# Designing a minibinder against a Bet v I/Major latex protein domain

A tyrosine on one of the target's helices formed the landmark of this site, with side chains from two helices of the starting binder gathered around it. The target was a Bet v I/Major latex protein domain-containing protein, and the binder was a 77-residue minibinder. All structures and binding outcomes here were predictions, with no measured affinities behind them.

Target sequence: MALTGKLSVEVTLQTPAAKYFNIFITQFHKFQNICERIHEAKMHEGDNWHVPHSVKNWTLIVDGKPIKLKEKIEAIDKENKSVTYNFFDGDISKNYKVFKVFLQVFEKSDGGASIKFTIEYEKISENVEAPYGFLEFFEKSAKDIDSHLLKA

Starting binder: MTDAEIQQEFVELAQSHLPILQRHAGDPGGRAEIRAAYADFQRRHDELQERSGNVEVDSRAFIRAVLEMRRILRAAQ

A model of the two together, with the target as the first chain:
Amino acid sequence: MALTGKLSVEVTLQTPAAKYFNIFITQFHKFQNICERIHEAKMHEGDNWHVPHSVKNWTLIVDGKPIKLKEKIEAIDKENKSVTYNFFDGDISKNYKVFKVFLQVFEKSDGGASIKFTIEYEKISENVEAPYGFLEFFEKSAKDIDSHLLKA
Amino acid sequence: MTDAEIQQEFVELAQSHLPILQRHAGDPGGRAEIRAAYADFQRRHDELQERSGNVEVDSRAFIRAVLEMRRILRAAQ
Repeated sequence: MALTGKLSVEVTLQTPAAKYFNIFITQFHKFQNICERIHEAKMHEGDNWHVPHSVKNWTLIVDGKPIKLKEKIEAIDKENKSVTYNFFDGDISKNYKVFKVFLQVFEKSDGGASIKFTIEYEKISENVEAPYGFLEFFEKSAKDIDSHLLKA
Repeated sequence: MTDAEIQQEFVELAQSHLPILQRHAGDPGGRAEIRAAYADFQRRHDELQERSGNVEVDSRAFIRAVLEMRRILRAAQ
């Protein structure tokens, strides 16, 4: 039985791609004030939220329950509007040896955008579910961010 | 298998569970059938991922059905 997998979800946005992507690389520290399912975000190691290897603590609502995890940025590609994150420790390590999240924002011909989240994971055992709850979390949070940006 | 063929298998897998969801929402006997369907989906998902060599799977075709099955099963606790 495979313990590894790669799942993606794509969300249509009304905000233009450049503006939407920019919030991830300049205002990541504000997401707990924007997203209903992000209850807490705190710096754990480092003092800059938007650089590789800074480590953050998050409390997220997944499947209706609070979970705690650490996150760090592995890479930012401004030209392609993508970010790679590692999620680790806390509630992540109870189920997954590897949990990488890749996001990319795409421009659409109608002037809007889409964002794709891809989770690359390795389960600790066969009894662990694929991370369907996180896909829902990413969908909801992406929409909350879009709504926030459209108010400006 | 090609990526397109793998993705089509996931679409067909998700579609096969839709009638079960429609028949059994809110019915205690239906929850047992939903549990079996969800276990079947998880097993077949893992099997397809193994055969695919971890090809990226677009969840849009199935995520709504999967989340609804998970919601029904959580509500049964």

The binder's helices 2 and 3 flanked that tyrosine, Tyr132, while the loop between them ran along the target strand carrying Lys6, Leu7 and Ser8. Each mutant was made from the incumbent, the best design so far, and compared with it.

## Helix 3 and the loop before it

The first mutant combined Thr2 to Ser, Val55 to Arg, Ile63 to Lys and Arg64 to Ala, and predicted affinity decreased sharply. Binder Ile63 had rested against target Tyr132 and Leu135, and Arg64 had paired with target Glu139, while the other two positions made little contact. A charge in a hydrophobic patch and a lost salt bridge were plausible costs, but the mutant could not be placed reliably on the target.

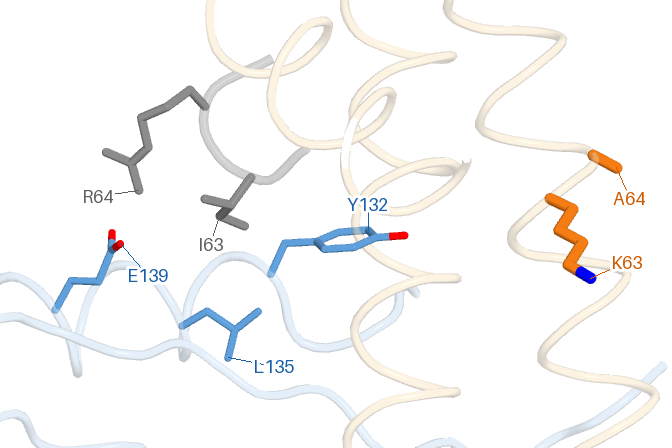
Ile63 to Lys and Arg64 to Ala, laid onto the earlier design's pose, with old side chains gray, new ones orange, and target Tyr132, Leu135 and Glu139 blue. Only one of the repeated predictions is pictured each time, with dashes for its possible hydrogen bonds; a bond that most other predictions lack is treated as absent in the text.

Asp58 to Asn improved predicted binding and gave a new incumbent. Either loop residue only grazed target Ser8, so local contacts did not explain the gain. Elsewhere, binder Arg60 gained a salt bridge to target Glu139 and a hydrogen bond to the target's Glu10 backbone, while binder Ser59 and His45 lost contacts with the strand.

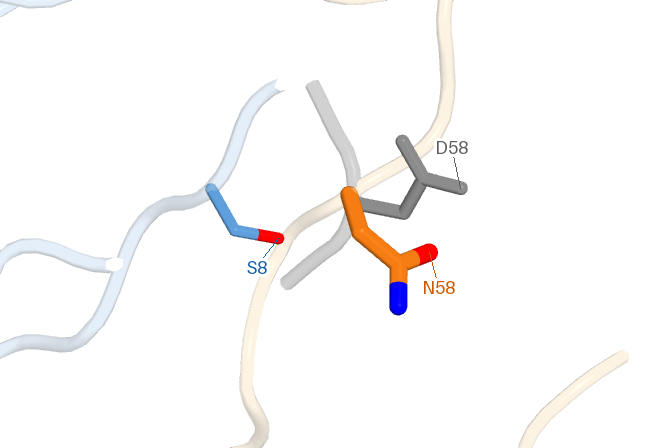
Asp58 to Asn beside target Ser8.

## The two helices and the strand-facing loop

Tyr38 to Ser, Phe41 to Val, Glu50 to Pro and Arg70 to Glu were together computed to be highly unfavorable. No trustworthy complex emerged. Tyr38 had hydrogen-bonded to target Glu129, and Arg70 had bridged target Asp63 and Glu129. Glutamate probably repelled those acids, and proline may have distorted helix 2, but the effects were not separated.

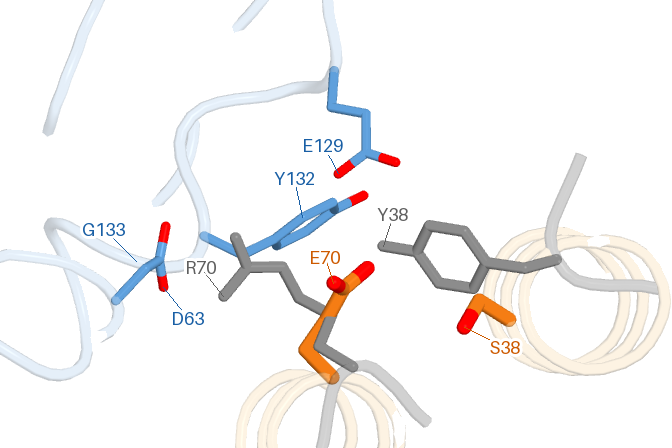
Arg70 to Glu and Tyr38 to Ser near target Asp63, Glu129 and Tyr132.

With Glu56 to Gln alone, predicted affinity was much lower. The loop glutamate had formed a salt bridge with target Lys116, hydrogen-bonded to Ser8 and touched Thr118. Glutamine kept only the packing against target Lys6 and Ser8, and binder Arg60 lost its salt bridge. Since the two side chains are similar in size, lost polar interactions were the likely cause.

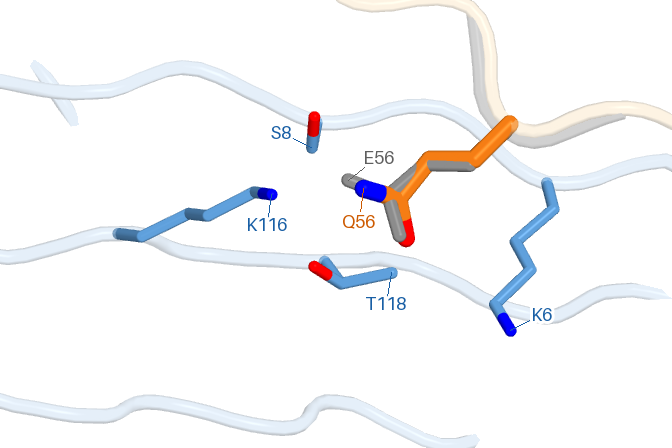
Glu56 to Gln among target Lys6, Ser8, Lys116 and Thr118.

A mutant carrying Asp46 to Trp, Val57 to Trp, Ile63 to Ala and Arg70 to Val was predicted to bind far worse. Its placement was uncertain. Val57 had lain against target Leu7 while its backbone paired with Lys6 and Ser8, an arrangement that tryptophan may have crowded. The charges behind the salt bridges of binder Asp46 and Arg70 were also removed.

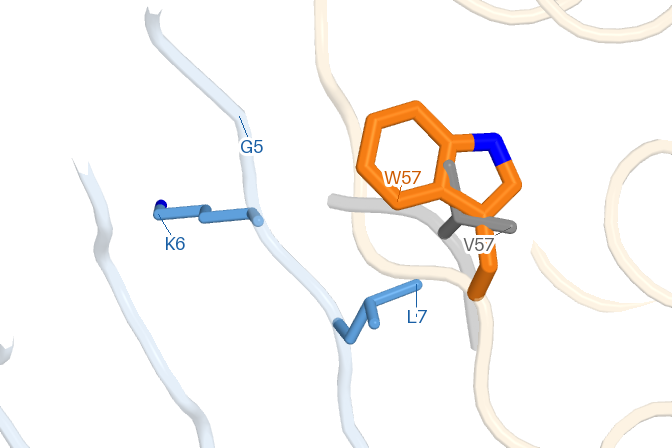
Val57 to Trp beside target Gly5, Lys6 and Leu7.

Glu50 to Tyr, Glu56 to Tyr, Asn58 to Thr and Arg74 to Lys greatly reduced predicted binding. Tyr50 leaned on target Met1, Thr58 remained peripheral, and Lys74 preserved the salt bridge to target Asp63. Tyr56 touched only target Lys6, giving up the bonds to Ser8 and Lys116, which made it the leading suspect.

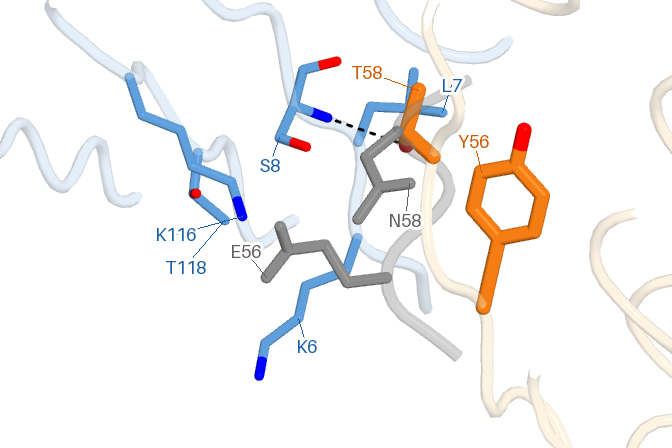
Glu56 to Tyr and Asn58 to Thr near target Lys6, Ser8 and Lys116.

When Glu56 to Tyr came with Arg60 to Lys, Arg64 to Met and Leu67 to Ile, predicted affinity decreased steeply. Positions 56, 60 and 64 made no lasting contact, and Ile67 reached target Glu136 but no longer Tyr132. The backbone pairing of binder Val57 also vanished, suggesting that the loop had slipped along or away from the strand.

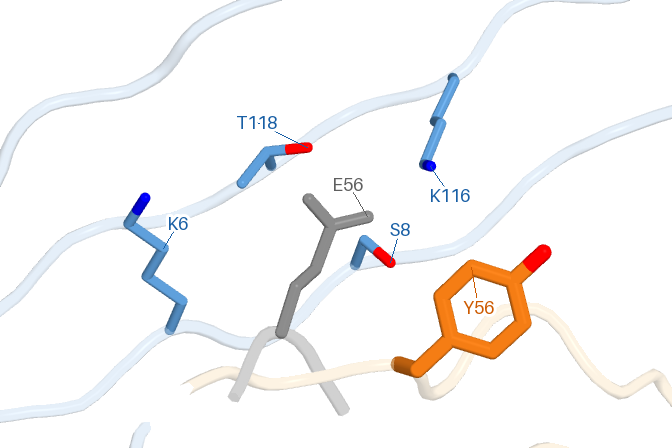
Glu56 to Tyr with target Lys6, Ser8, Lys116 and Thr118.

The combination of Arg43 to Glu, His45 to Tyr, Glu56 to Asp and Arg70 to Trp was computed to be very unfavorable. Position 43 made no contact, and Asp56 retained the bonds to target Ser8 and Lys116, though with less packing. Tyr45 touched target Ala130 in place of bonding to Tyr132. Trp70 hydrogen-bonded to target Asp63 but could not supply arginine's salt bridges, so several losses may have added up.

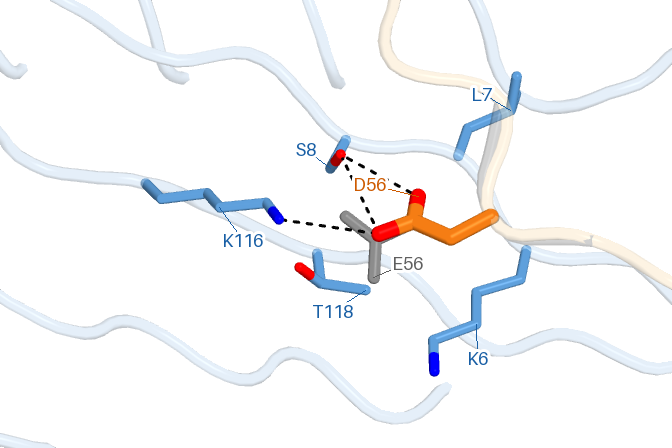
Glu56 to Asp near target Lys6, Ser8 and Lys116.

## Around the target's amino-terminal strand

Gln49 to His lowered predicted affinity. This helix 2 glutamine had fitted against target Gly5, whereas histidine only brushed Gly5, Lys6, Leu7 and Tyr121. The rigid ring perhaps followed the surface less well than a flexible chain. Binder Arg60 also lost its bridge to target Glu139.

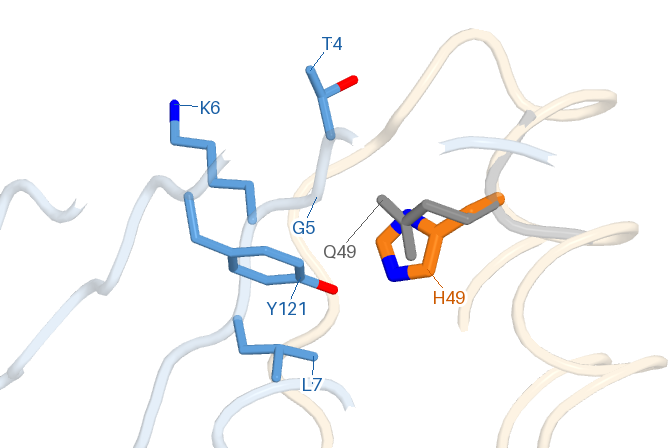
Gln49 to His near target Gly5, Lys6, Leu7 and Tyr121.

Asp46 to Glu left predicted binding essentially unchanged, and the incumbent stayed. The longer acid on helix 2 lost the salt bridge to target Lys123 and lay near the like charge of Glu126. The lack of a clear penalty suggested that this bridge contributed little.

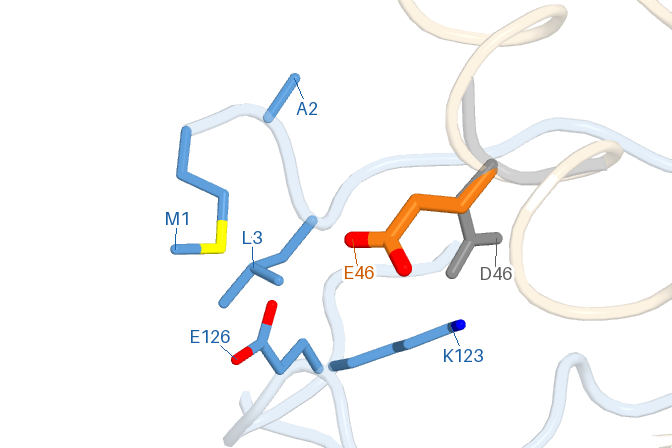
Asp46 to Glu near target Lys123 and Glu126.

After Glu56 to His, predicted affinity was about the same, and the replacement was not kept. Histidine lost the salt bridge to target Lys116 but, unlike glutamine, preserved the hydrogen bond to Ser8 and lay against Leu7 as well. Binder Ile63 also gained contact with target Val9 and Tyr132. A negative charge at position 56 thus appeared dispensable when other contacts held.

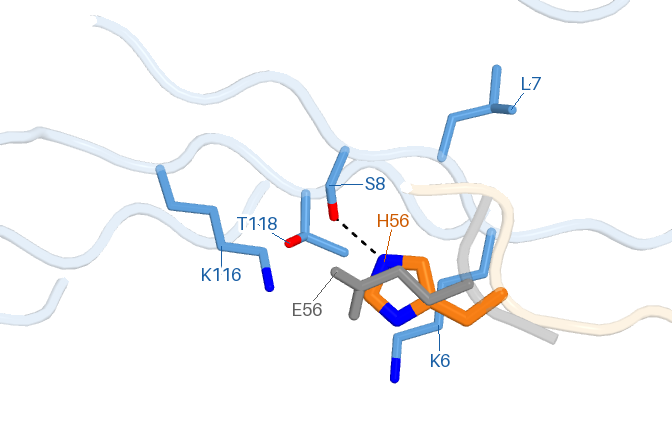
Glu56 to His along target Lys6, Leu7 and Ser8.

With His45 to Phe, predicted affinity increased, and the mutant became the incumbent. Histidine had hydrogen-bonded to target Tyr132 from helix 2, whereas phenylalanine settled against both Leu7 and Tyr132. A nonpolar ring plausibly suited this spot between the target's strand and helix. Binder Gln49 gained a hydrogen bond to target Tyr121, although binder Arg60 lost its salt bridge.

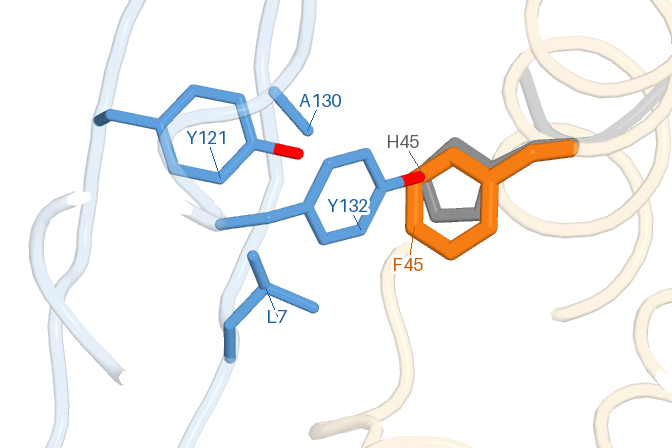
His45 to Phe among target Leu7, Tyr121, Ala130 and Tyr132.

## The helical contact face and the scaffold behind it

Glu9 to Leu made no appreciable difference to predicted binding and was not carried forward. Neither side chain engaged the target from this position on helix 1.

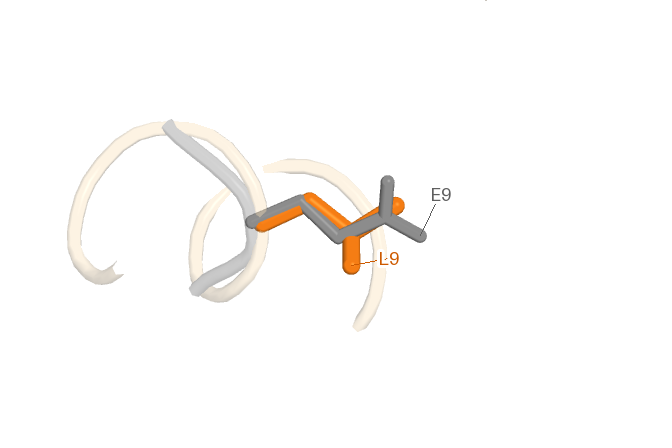
Glu9 to Leu, with no target residue close enough to draw.

The mutant with Phe41 to Gly, Glu50 to Tyr, Arg64 to Tyr and Val66 to Trp was predicted to bind worse. Position 50 shifted from target Met1 to Ala2, Tyr64 replaced the salt bridge to target Glu139 with a hydrogen bond, and Trp66 still met target Tyr132. Gly41 lost a light contact with that tyrosine and may have destabilized helix 2. New salt bridges from binder Glu56 and Arg60 did not compensate, and no single replacement could be blamed.

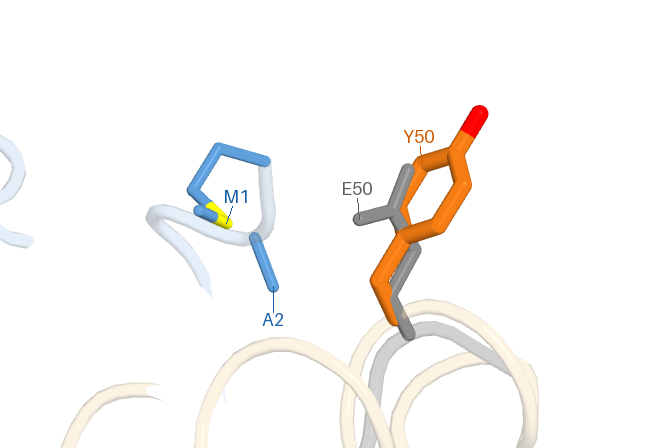
Glu50 to Tyr beside target Met1 and Ala2.

Pro19 to Ala, Ser52 to Thr, Asn54 to Gly and Ile63 to Leu were jointly computed to be favorable, and all four entered the incumbent. Leu63 sat against target Val9 and Leu135, which isoleucine had only skimmed in the preceding incumbent, and binder Arg60 regained its bridge to target Glu139. Gly54 gave up a hydrogen bond to target Thr4, while positions 19 and 52 stayed out of contact. Leucine branches farther from the backbone and may have fitted better, but changes in the loop or scaffold could also have helped.

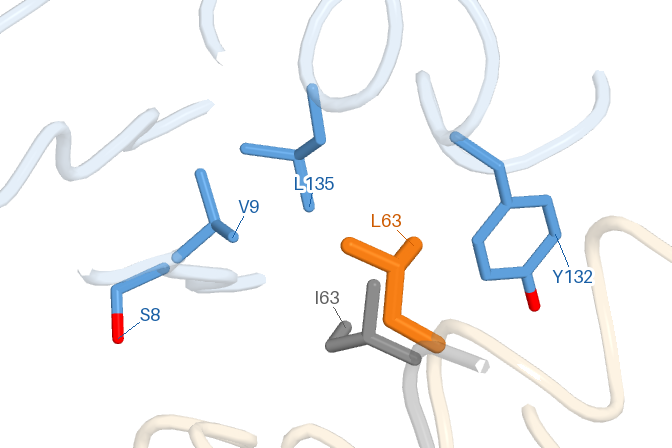
Ile63 to Leu near target Val9, Tyr132 and Leu135.

The reversal Phe45 to His left predicted binding about unchanged, so phenylalanine remained. Histidine exchanged packing against target Leu7 and Ala130 for packing and a hydrogen bond at Tyr132, while helix 2 lost contacts with target Met1 and Tyr121. Phenylalanine's earlier advantage therefore seemed to depend on the surrounding sequence.

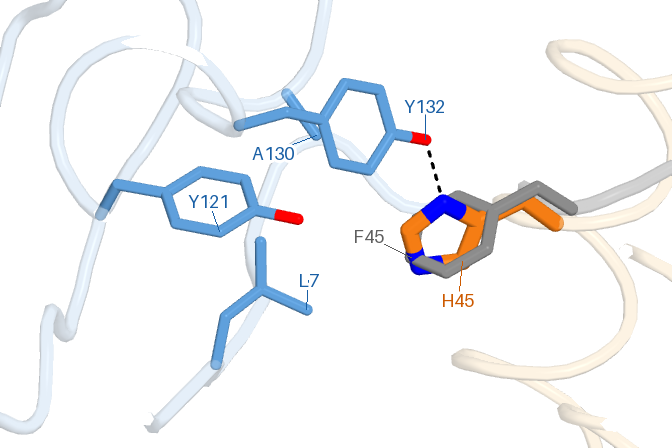
Phe45 to His among target Leu7, Tyr121, Ala130 and Tyr132.

For Glu33 to Ala, predicted affinity was similar to that of the incumbent, which was retained. This helix 2 position had no persistent target partner with either side chain.

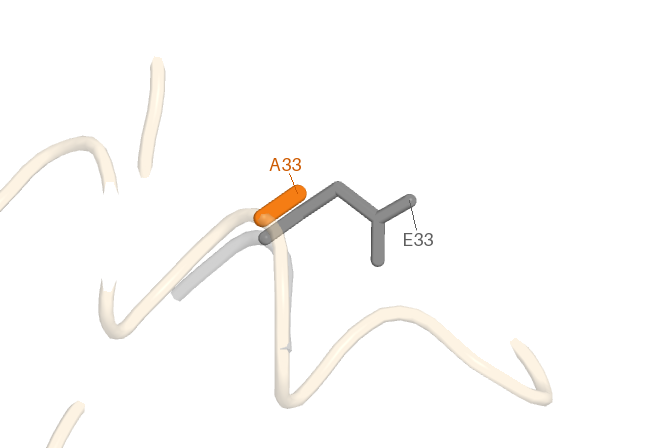
Glu33 to Ala, with no target residue near enough to show.

Ala32 to Pro was computed to be roughly neutral and was not adopted. Neither residue contacted the target. Proline often disrupts helices, but its place early in helix 2 may have made it tolerable.

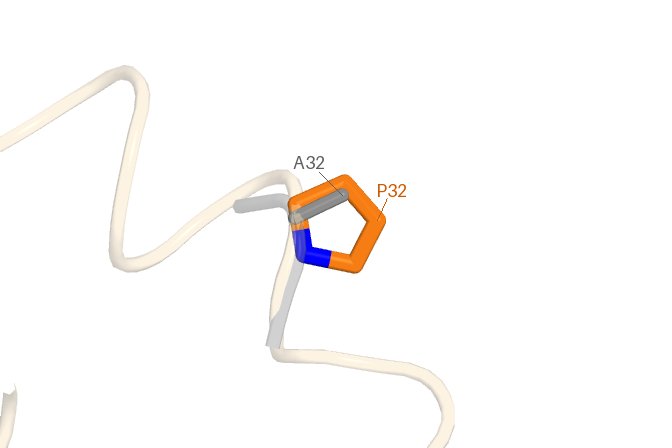
Ala32 to Pro, with no target residue within drawing range.

## The interface as a whole

The best design overall carried Pro19 to Ala, His45 to Phe, Ser52 to Thr, Asn54 to Gly, Asp58 to Asn and Ile63 to Leu. It was predicted to bind far better than the starting binder, and its interface was modelled with confidence.

Final binder: MTDAEIQQEFVELAQSHLAILQRHAGDPGGRAEIRAAYADFQRRFDELQERTGGVEVNSRAFLRAVLEMRRILRAAQ

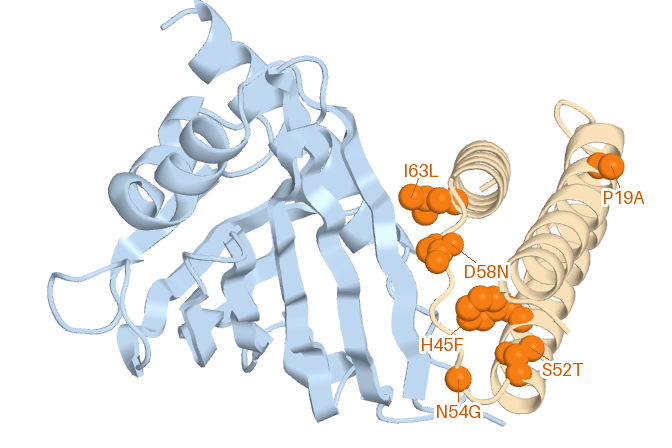
The final complex, with the target pale blue, the binder pale orange and side chains that differ from the start as orange spheres.

The predictions favored a binder that covered the target's Tyr132 and its hydrophobic neighbors with nonpolar side chains. Binder Phe41, Phe62, Val66 and Leu67 surrounded the tyrosine, and Leu63 reached target Val9 and Leu135. Position 45 suited phenylalanine, although histidine served about as well in the final background.

Along the strand, the predictions favored backbone pairing through binder Val57, asparagine over aspartate at 58, and glutamine over histidine at 49. Position 56 did best with glutamate or histidine, each of which packed along the strand and hydrogen-bonded to target Ser8. The target's acidic residues were met by arginines, with binder Arg60 and Arg64 at Glu139, Arg70 at Asp63 and Glu129, and Arg74 at Asp63. Binder Tyr38 added a hydrogen bond to target Glu129.

The clearest single replacement to avoid was glutamine at 56. Mutants with several replacements argued more tentatively against tyrosine at 56, tryptophan at 57, lysine or alanine at 63, helix-breaking residues at 41 or 50, and removal of Arg64 or Arg70. Single replacements away from the interface left predicted binding essentially unchanged.